Biochemist: The target is a winged helix-turn-helix transcriptional regulator from Myxococcales.

Target sequence: MAGKAHRLSGEALQMVAARFRCLADPARLKLLNLLMNGELSVGELAEAAEIDQPAVSRQLAILRREGIVTRRAEGNRGYYRIVDATVVELCEVVCGGLIEQLTETLEAMPDERAWSGMNI

Starting minibinder sequence: MKEDMIEFIRDVLENRKLNESEREFFEEGLAFLETGDPSFSKKSDGFPPTDEDLYFMIKDVAVNLGFDDLLERLQ

Computed backbone of the complex, before any changes:
Amino acid sequence: MAGKAHRLSGEALQMVAARFRCLADPARLKLLNLLMNGELSVGELAEAAEIDQPAVSRQLAILRREGIVTRRAEGNRGYYRIVDATVVELCEVVCGGLIEQLTETLEAMPDERAWSGMNI
Amino acid sequence: MKEDMIEFIRDVLENRKLNESEREFFEEGLAFLETGDPSFSKKSDGFPPTDEDLYFMIKDVAVNLGFDDLLERLQ
């Protein structure tokens, strides 16, 4: 961005920092990556991520608290989905940059889309 | 509602087979509800759970473990 015409308040800066802290965790990123394809329950996420259910449940609570995912009940089961599209876009930018740097280093074949192709 | 969750967790801990991670999870949840023990919040990476978060966390794990017969207590 060419200039800094608008500054975030101290409260807004704390909220932004909390969002980055929330994303700065490989387990949470792995769950978000799995949720890119649609809703999943705790059990489905635990199986796909190979992380025990208590740990998955804790991470989903954090993501839900931050407004990144939401929970929908279907009968007795809870299903989680991503609701914050900006988180997805941020992850795509960061992952894309990392893949581009690696590709330039190795003269690799054209790579897949960064976020959706990332296997965490 | 809080009392119902406490009774549910106690029933699970007393009557169901749990691995070490699952037992620790339910024990920490119970301690949080009964005394405000910070152990549960310390594992939340600086994002302390609300009561609603705890309810969903417990329910989701219990459903996947097949404790459906006990879920009436949480309604």

All structures and effects discussed here come from computation, not experimental measurement.

The first candidate changes the binder's Glu22 to Ile and Asp60 to Leu. What happens?

Structural biologist: Glu22 only grazes target Pro54, while Asp60 contacts the target's Val42, salt-bridges to its Arg71 and hydrogen-bonds to its Tyr80. The predicted effect is strongly negative, and no reliable complex emerges. Leucine can make neither polar bond, which is the likelier cause.

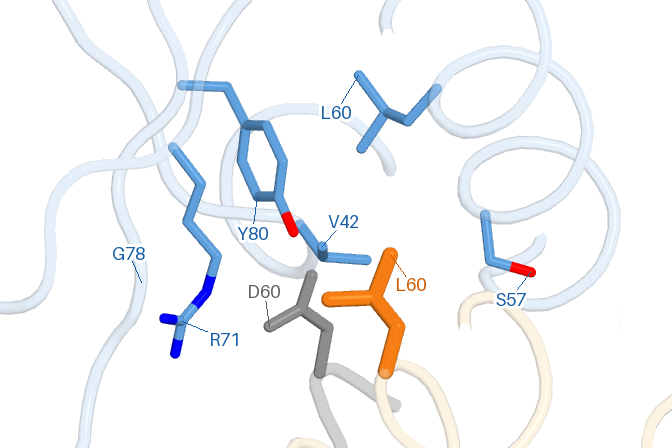
Asp60 to Leu near target Val42, Arg71 and Tyr80, with the old side chain gray, the new orange and target residues blue. Each close-up shows one of several predicted models, with close polar atoms joined by dashes; a bond that most other predictions lack is treated as absent in the text.

Biochemist: What about Phe25 to Glu, Thr50 to Glu, Asn64 to Ser and Leu71 to His?

Structural biologist: The originals lie against the target's Pro54, Arg65, Gly43 and Asn76, respectively, and Asn64 also hydrogen-bonds to target Gln53. The set is predicted to impair binding severely. Glu25 gains a salt bridge to target Arg58, but the other three lose most or all contact, probably outweighing it.

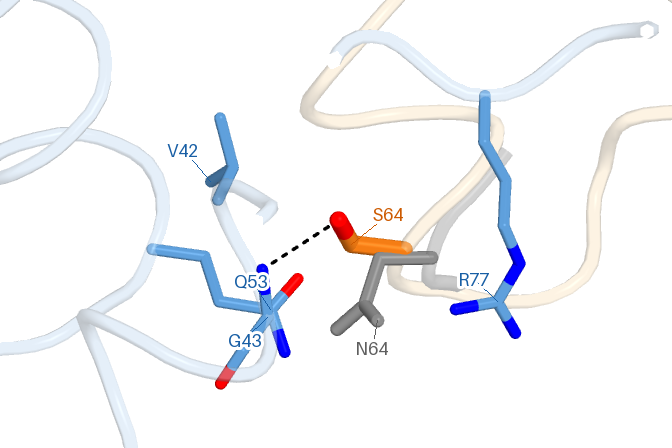
Asn64 to Ser near target Val42, Gly43, Gln53 and Arg77.

Biochemist: And Ser21 to Glu with Asn64 to Gln?

Structural biologist: Ser21 hydrogen-bonds to target Asp52, and Asn64 to target Gln53. Expected affinity is essentially unchanged, so the starting design remains the running best. Both bonds disappear while the side chains stay in contact, suggesting neither bond is essential.

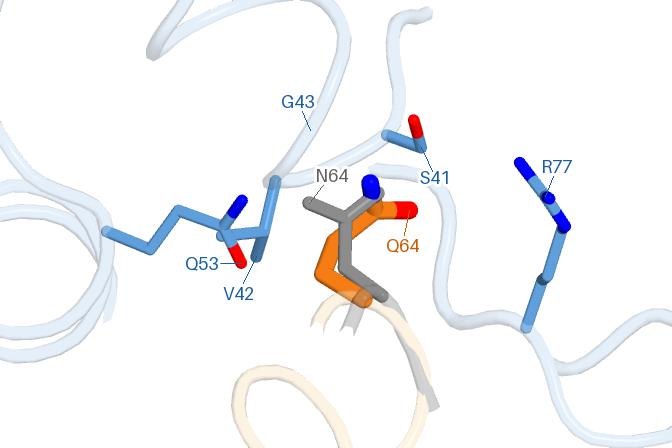
Asn64 to Gln near target Val42, Gly43, Gln53 and Arg77.

Biochemist: How do Lys43 to Asp and Leu71 to Gln fare?

Structural biologist: Lys43 rests against target Arg58 despite their like charges, and Leu71 against target Asn76. The pair is expected to reduce affinity. Asp43 forms no salt bridge, perhaps being too short, and Gln71 hardly reaches the target. Lost packing may cost more than removing the repulsion gains.

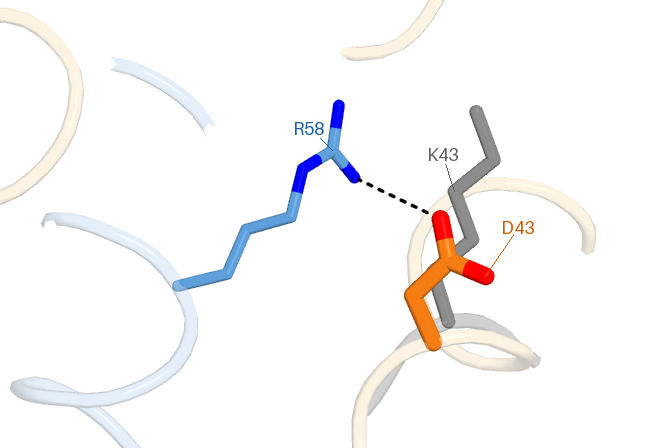
Lys43 to Asp beside target Arg58.

Biochemist: Suppose we change Phe25 to Trp and Asp45 to Gln.

Structural biologist: Phe25 covers target Pro54, and Asp45 salt-bridges to target Arg28, close to the target's negative Asp25. The predicted effect is negative. The larger ring finds no new partner, and Gln45 hydrogen-bonds to both Asp25 and Arg28, possibly a poor exchange for the charge pair.

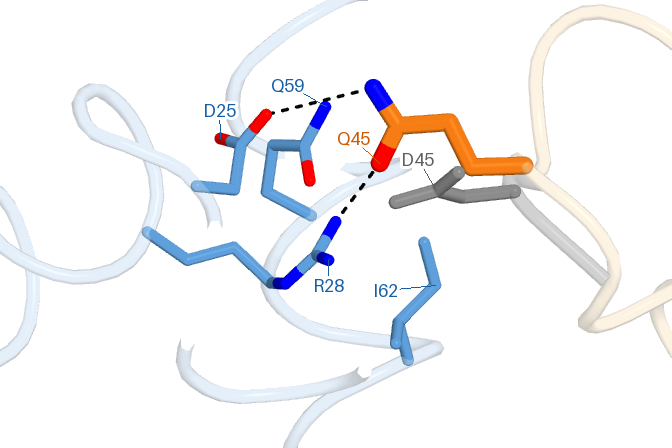
Asp45 to Gln near target Asp25 and Arg28.

Biochemist: What of Glu22 to Asp with Pro48 to Met?

Structural biologist: The old residues merely brush target Pro54 and Arg65, respectively. This candidate is predicted to improve binding and becomes the running best. Met48 makes a backbone hydrogen bond to target Arg65, and neighboring Phe47 shifts from the target's Ala18, Arg21 and Cys22 toward its Ala61 and Arg65. Removing the rigid proline may let the loop settle, though the edits aren't separated.

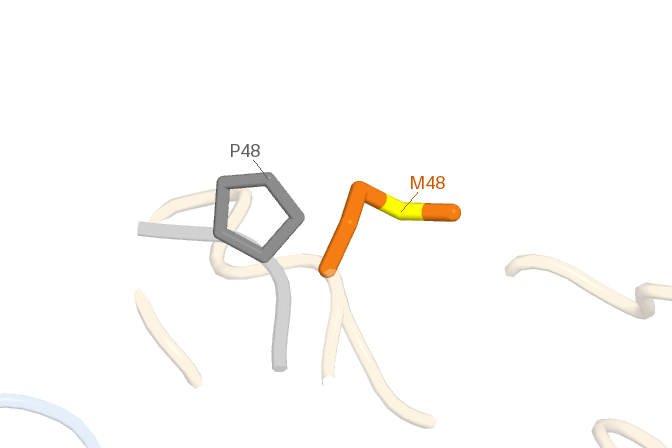
Pro48 to Met, with no target residue near enough to be drawn.

Biochemist: On that background, what about Lys2 to Arg, Val12 to Ile, Phe25 to Tyr and Asp45 to Glu?

Structural biologist: Lys2 and Val12 have no lasting target contact, Phe25 touches target Pro54, and Asp45 pairs with target Arg28. Together the edits are expected to enhance affinity, and all four enter the running best. Tyr25 spreads across the target's Pro54, Ser57 and Arg58, hydrogen-bonding to Ser57, while Glu45 keeps the salt bridge. Tyrosine's added hydroxyl is a plausible but unisolated cause.

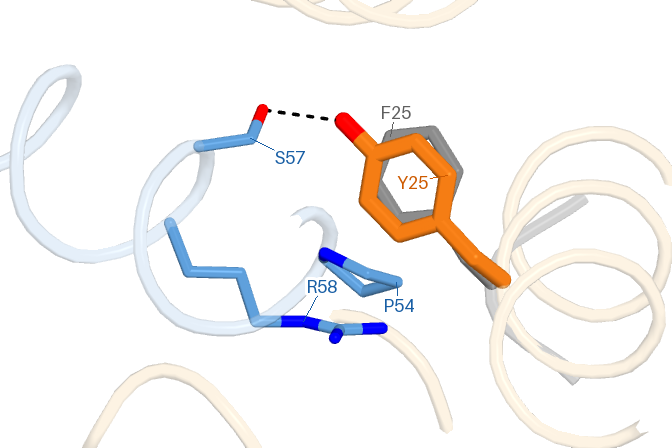
Phe25 to Tyr beside target Pro54, Ser57 and Arg58.

Biochemist: Take Tyr25 to Gln, Phe47 to Val, Asp53 to Tyr and Phe56 to Lys.

Structural biologist: Besides Tyr25's contacts, that involves Phe47 on the target's Ala61, Ile62 and Arg65, Asp53's salt bridges to its Arg64 and Arg65, and Phe56 on its Arg64 and Arg71. The predicted effect is heavily negative, with no dependable placement. Three rings and an acid go, and a lysine arrives among arginines; any of these could contribute.

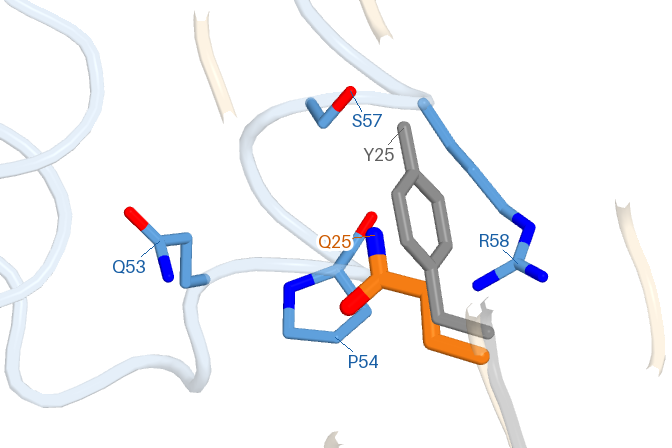
Tyr25 to Gln, overlaid on the earlier design's pose, near target Gln53, Pro54, Ser57 and Arg58.

Biochemist: And Phe47 to Tyr, Glu52 to Ser, Asp53 to Ile and Lys59 to Asp?

Structural biologist: Phe47 sits on the target's Ile62 patch, both acids pair with its Arg64, and Lys59 touches its Asn76 near Arg71. These edits are predicted to impair binding greatly, leaving the binder's position uncertain. Stripping both acids from Arg64 is a reasonable suspect.

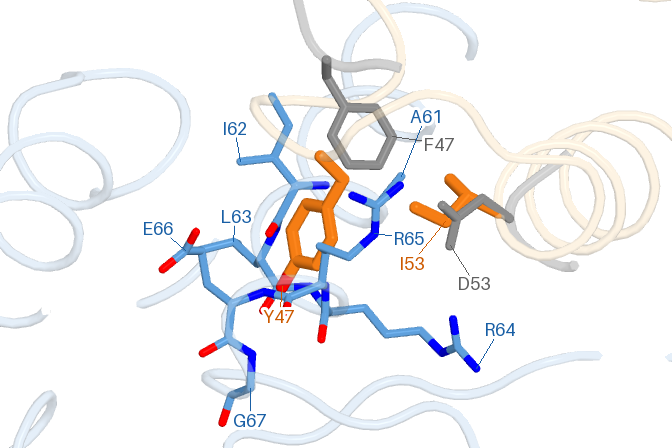
Phe47 to Tyr and Asp53 to Ile, overlaid on the earlier design's pose, near target Ala61, Ile62, Arg64 and Arg65.

Biochemist: What follows from Asp60 to Ser with Asp68 to Thr?

Structural biologist: Asp60 bonds to target Arg71 and Tyr80, whereas Asp68 just skims target Asn76. Expect sharply reduced affinity. Ser60 loses both bonds, and the binder's Glu52 and Phe56 let go of target Arg64. Thr68's contact is as faint as before, which points to Asp60 as an anchor.

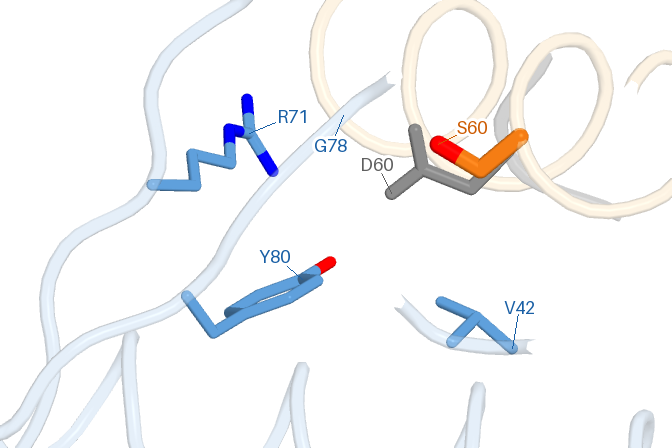
Asp60 to Ser near target Val42, Arg71, Gly78 and Tyr80.

Biochemist: How about Tyr25 to Asn, Lys43 to Asp, Asp68 to Gln and Leu71 to Thr?

Structural biologist: Tyr25 and Lys43 both lean on target Arg58; Leu71 and, faintly, Asp68 meet target Asn76. There is a large negative predicted effect. Asn25 retains only target Pro54, Asp43 disengages and Thr71 scarcely makes contact, so these shorter side chains probably cover too little surface.

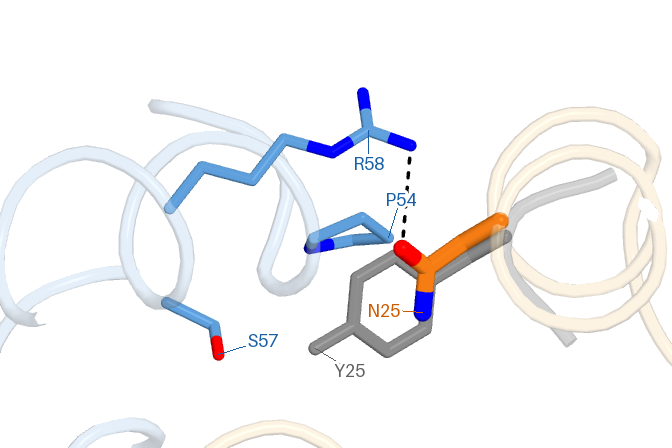
Tyr25 to Asn beside target Pro54, Ser57 and Arg58.

Biochemist: And Ser44 to Ala with Asn64 to Phe?

Structural biologist: Ser44 hydrogen-bonds to target Arg58, and Asn64 to target Gln53. This is predicted to impair binding. Both replacements keep their packing but lose the bonds. Since the Gln64 candidate tolerated losing that position's bond, Ser44's hydroxyl or phenylalanine's bulk may matter more.

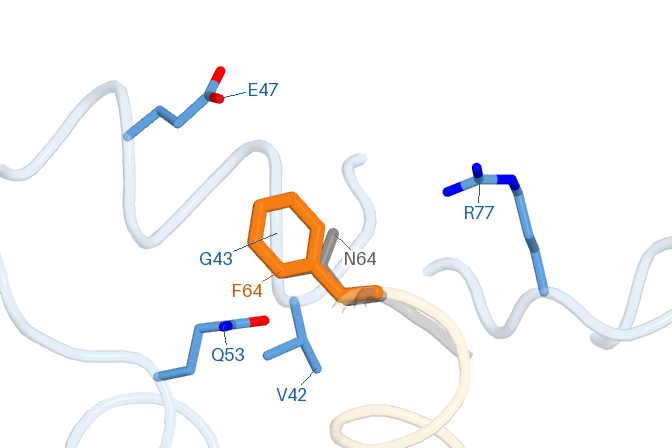
Asn64 to Phe near target Gly43, Gln53 and Arg77.

Biochemist: What do Met48 to Ile and Ile58 to Val do?

Structural biologist: Met48 holds target Arg65 through a backbone bond, and Ile58 has no consistent target partner. The predicted effect is neutral, and the running best stands. Ile48 preserves the bond, suggesting methionine's side chain isn't specifically needed.

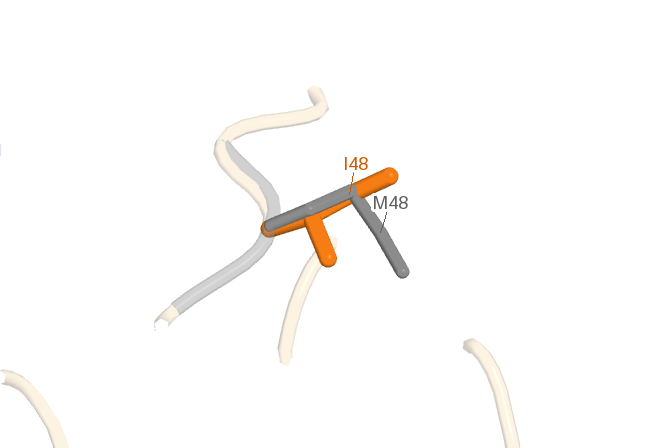
Met48 to Ile, with no target residue within drawing range.

Biochemist: Consider Glu45 to Gln, Asp53 to Phe, Asp60 to Ser and Leu65 to His.

Structural biologist: The acids pair with the target's Arg28, Arg64, Arg65 and Arg71, while Leu65 grazes its Gln53. The combination is expected to reduce affinity drastically, and no credible arrangement appears. Removing so much charge complementarity could explain that.

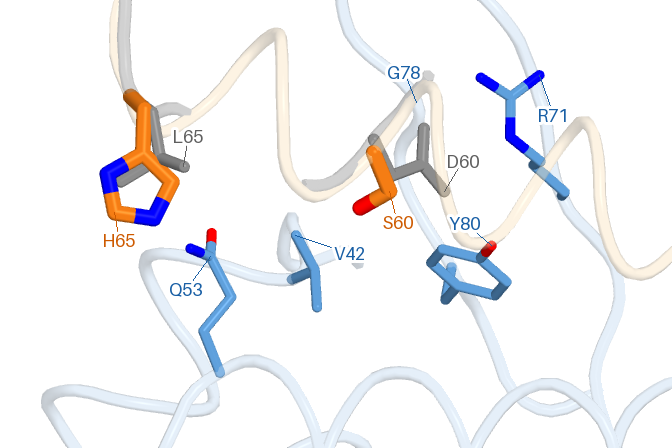
Asp60 to Ser and Leu65 to His, overlaid on the earlier design's pose, near target Gln53, Arg71 and Tyr80.

Biochemist: What about Lys43 to Phe, Asp60 to Ala, Asn64 to Asp and Leu65 to Glu?

Structural biologist: Lys43 meets target Arg58, Asp60 holds target Arg71 and Tyr80, and Asn64 and, lightly, Leu65 touch target Gln53. Binding is predicted to be badly impaired, with no trustworthy complex. The new acids apparently cannot substitute for Asp60, though other edits may share the blame.

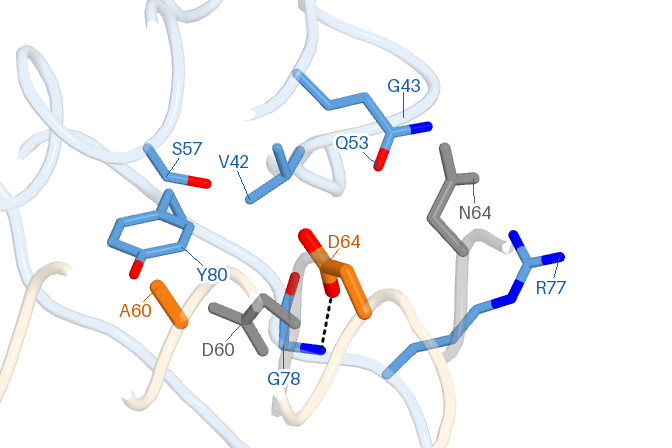
Asn64 to Asp and Asp60 to Ala near target Val42, Gly43, Gln53 and Tyr80.

Biochemist: And Asp22 to Glu, Tyr25 to Phe, Lys59 to Ile and Leu65 to Gln?

Structural biologist: Asp22 and Leu65 are marginal contacts near target Gln53, Tyr25 bonds to target Ser57, and Lys59 lies against target Asn76. The predicted effect is negative. Phe25 keeps only target Pro54, and Ile59 largely withdraws. That fits a useful tyrosine hydroxyl without proving it.

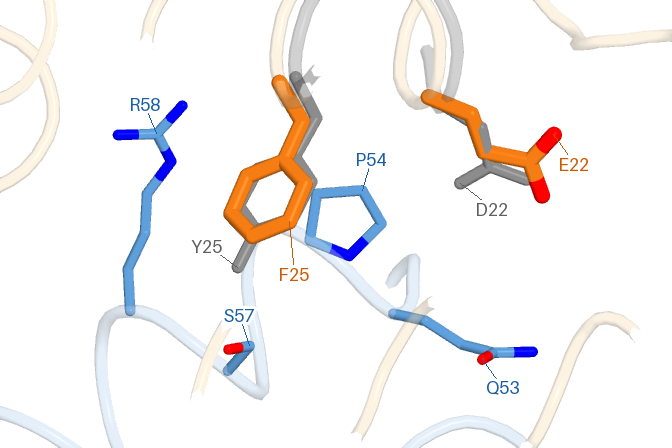
Tyr25 to Phe and Asp22 to Glu near target Gln53, Pro54, Ser57 and Arg58.

Biochemist: How does Tyr25 to His with Glu45 to Thr compare?

Structural biologist: Tyr25 spans target Pro54, Ser57 and Arg58, and Glu45 pairs with target Arg28. These edits are expected to reduce affinity. His25 reaches only Pro54, Thr45 detaches, and the binder's Glu28 loses its salt bridge to target Arg58. These losses probably add up.

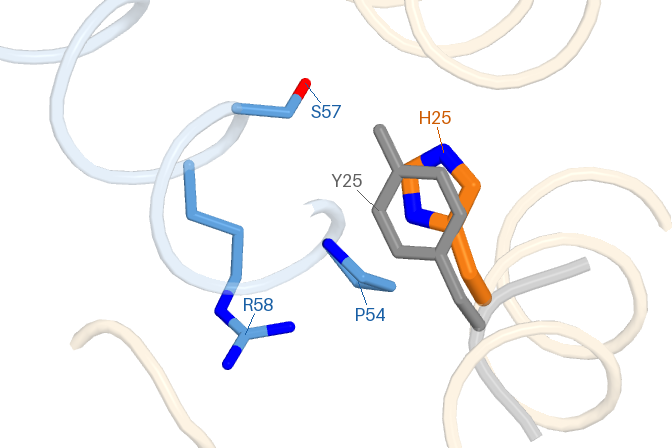
Tyr25 to His beside target Pro54, Ser57 and Arg58.

Biochemist: Which design is best overall?

Structural biologist: The one carrying Lys2 to Arg, Val12 to Ile, Glu22 to Asp, Phe25 to Tyr, Asp45 to Glu and Pro48 to Met. Its interface is confidently modelled, and it is predicted to improve binding greatly over the start.

Final sequence: MREDMIEFIRDILENRKLNESDREYFEEGLAFLETGDPSFSKKSEGFMPTDEDLYFMIKDVAVNLGFDDLLERLQ

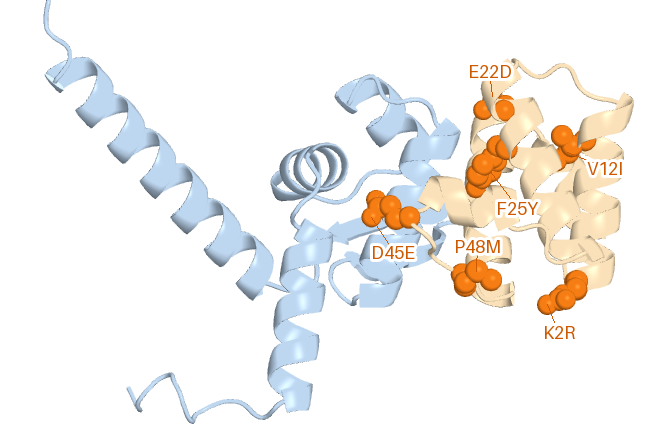
The whole final complex, with the target pale blue, the binder pale orange and side chains differing from the start as orange spheres.

Biochemist: So what does this target want?

Structural biologist: The predictions favor well-placed acids facing its arginines: binder Asp60 for target Arg71 and Tyr80, Glu52 and Asp53 around target Arg64 and Arg65, Glu45 for target Arg28, and Glu28 for target Arg58.

They also favor rings, with Tyr25 over the target's Pro54, Ser57 and Arg58, Phe47 against its Ala61, Ile62 and Arg65, and Phe56 against its Arg64 and Arg71. Binder position 48 accepts Met or Ile, position 64 suits an amide, and Ser44 and Leu71 seem worth keeping.

They disfavor neutralizing those acids, especially Asp60, shrinking the rings, or swapping Lys43 for Asp simply because an arginine is nearby. Since every candidate combines edits, these preferences remain inferences.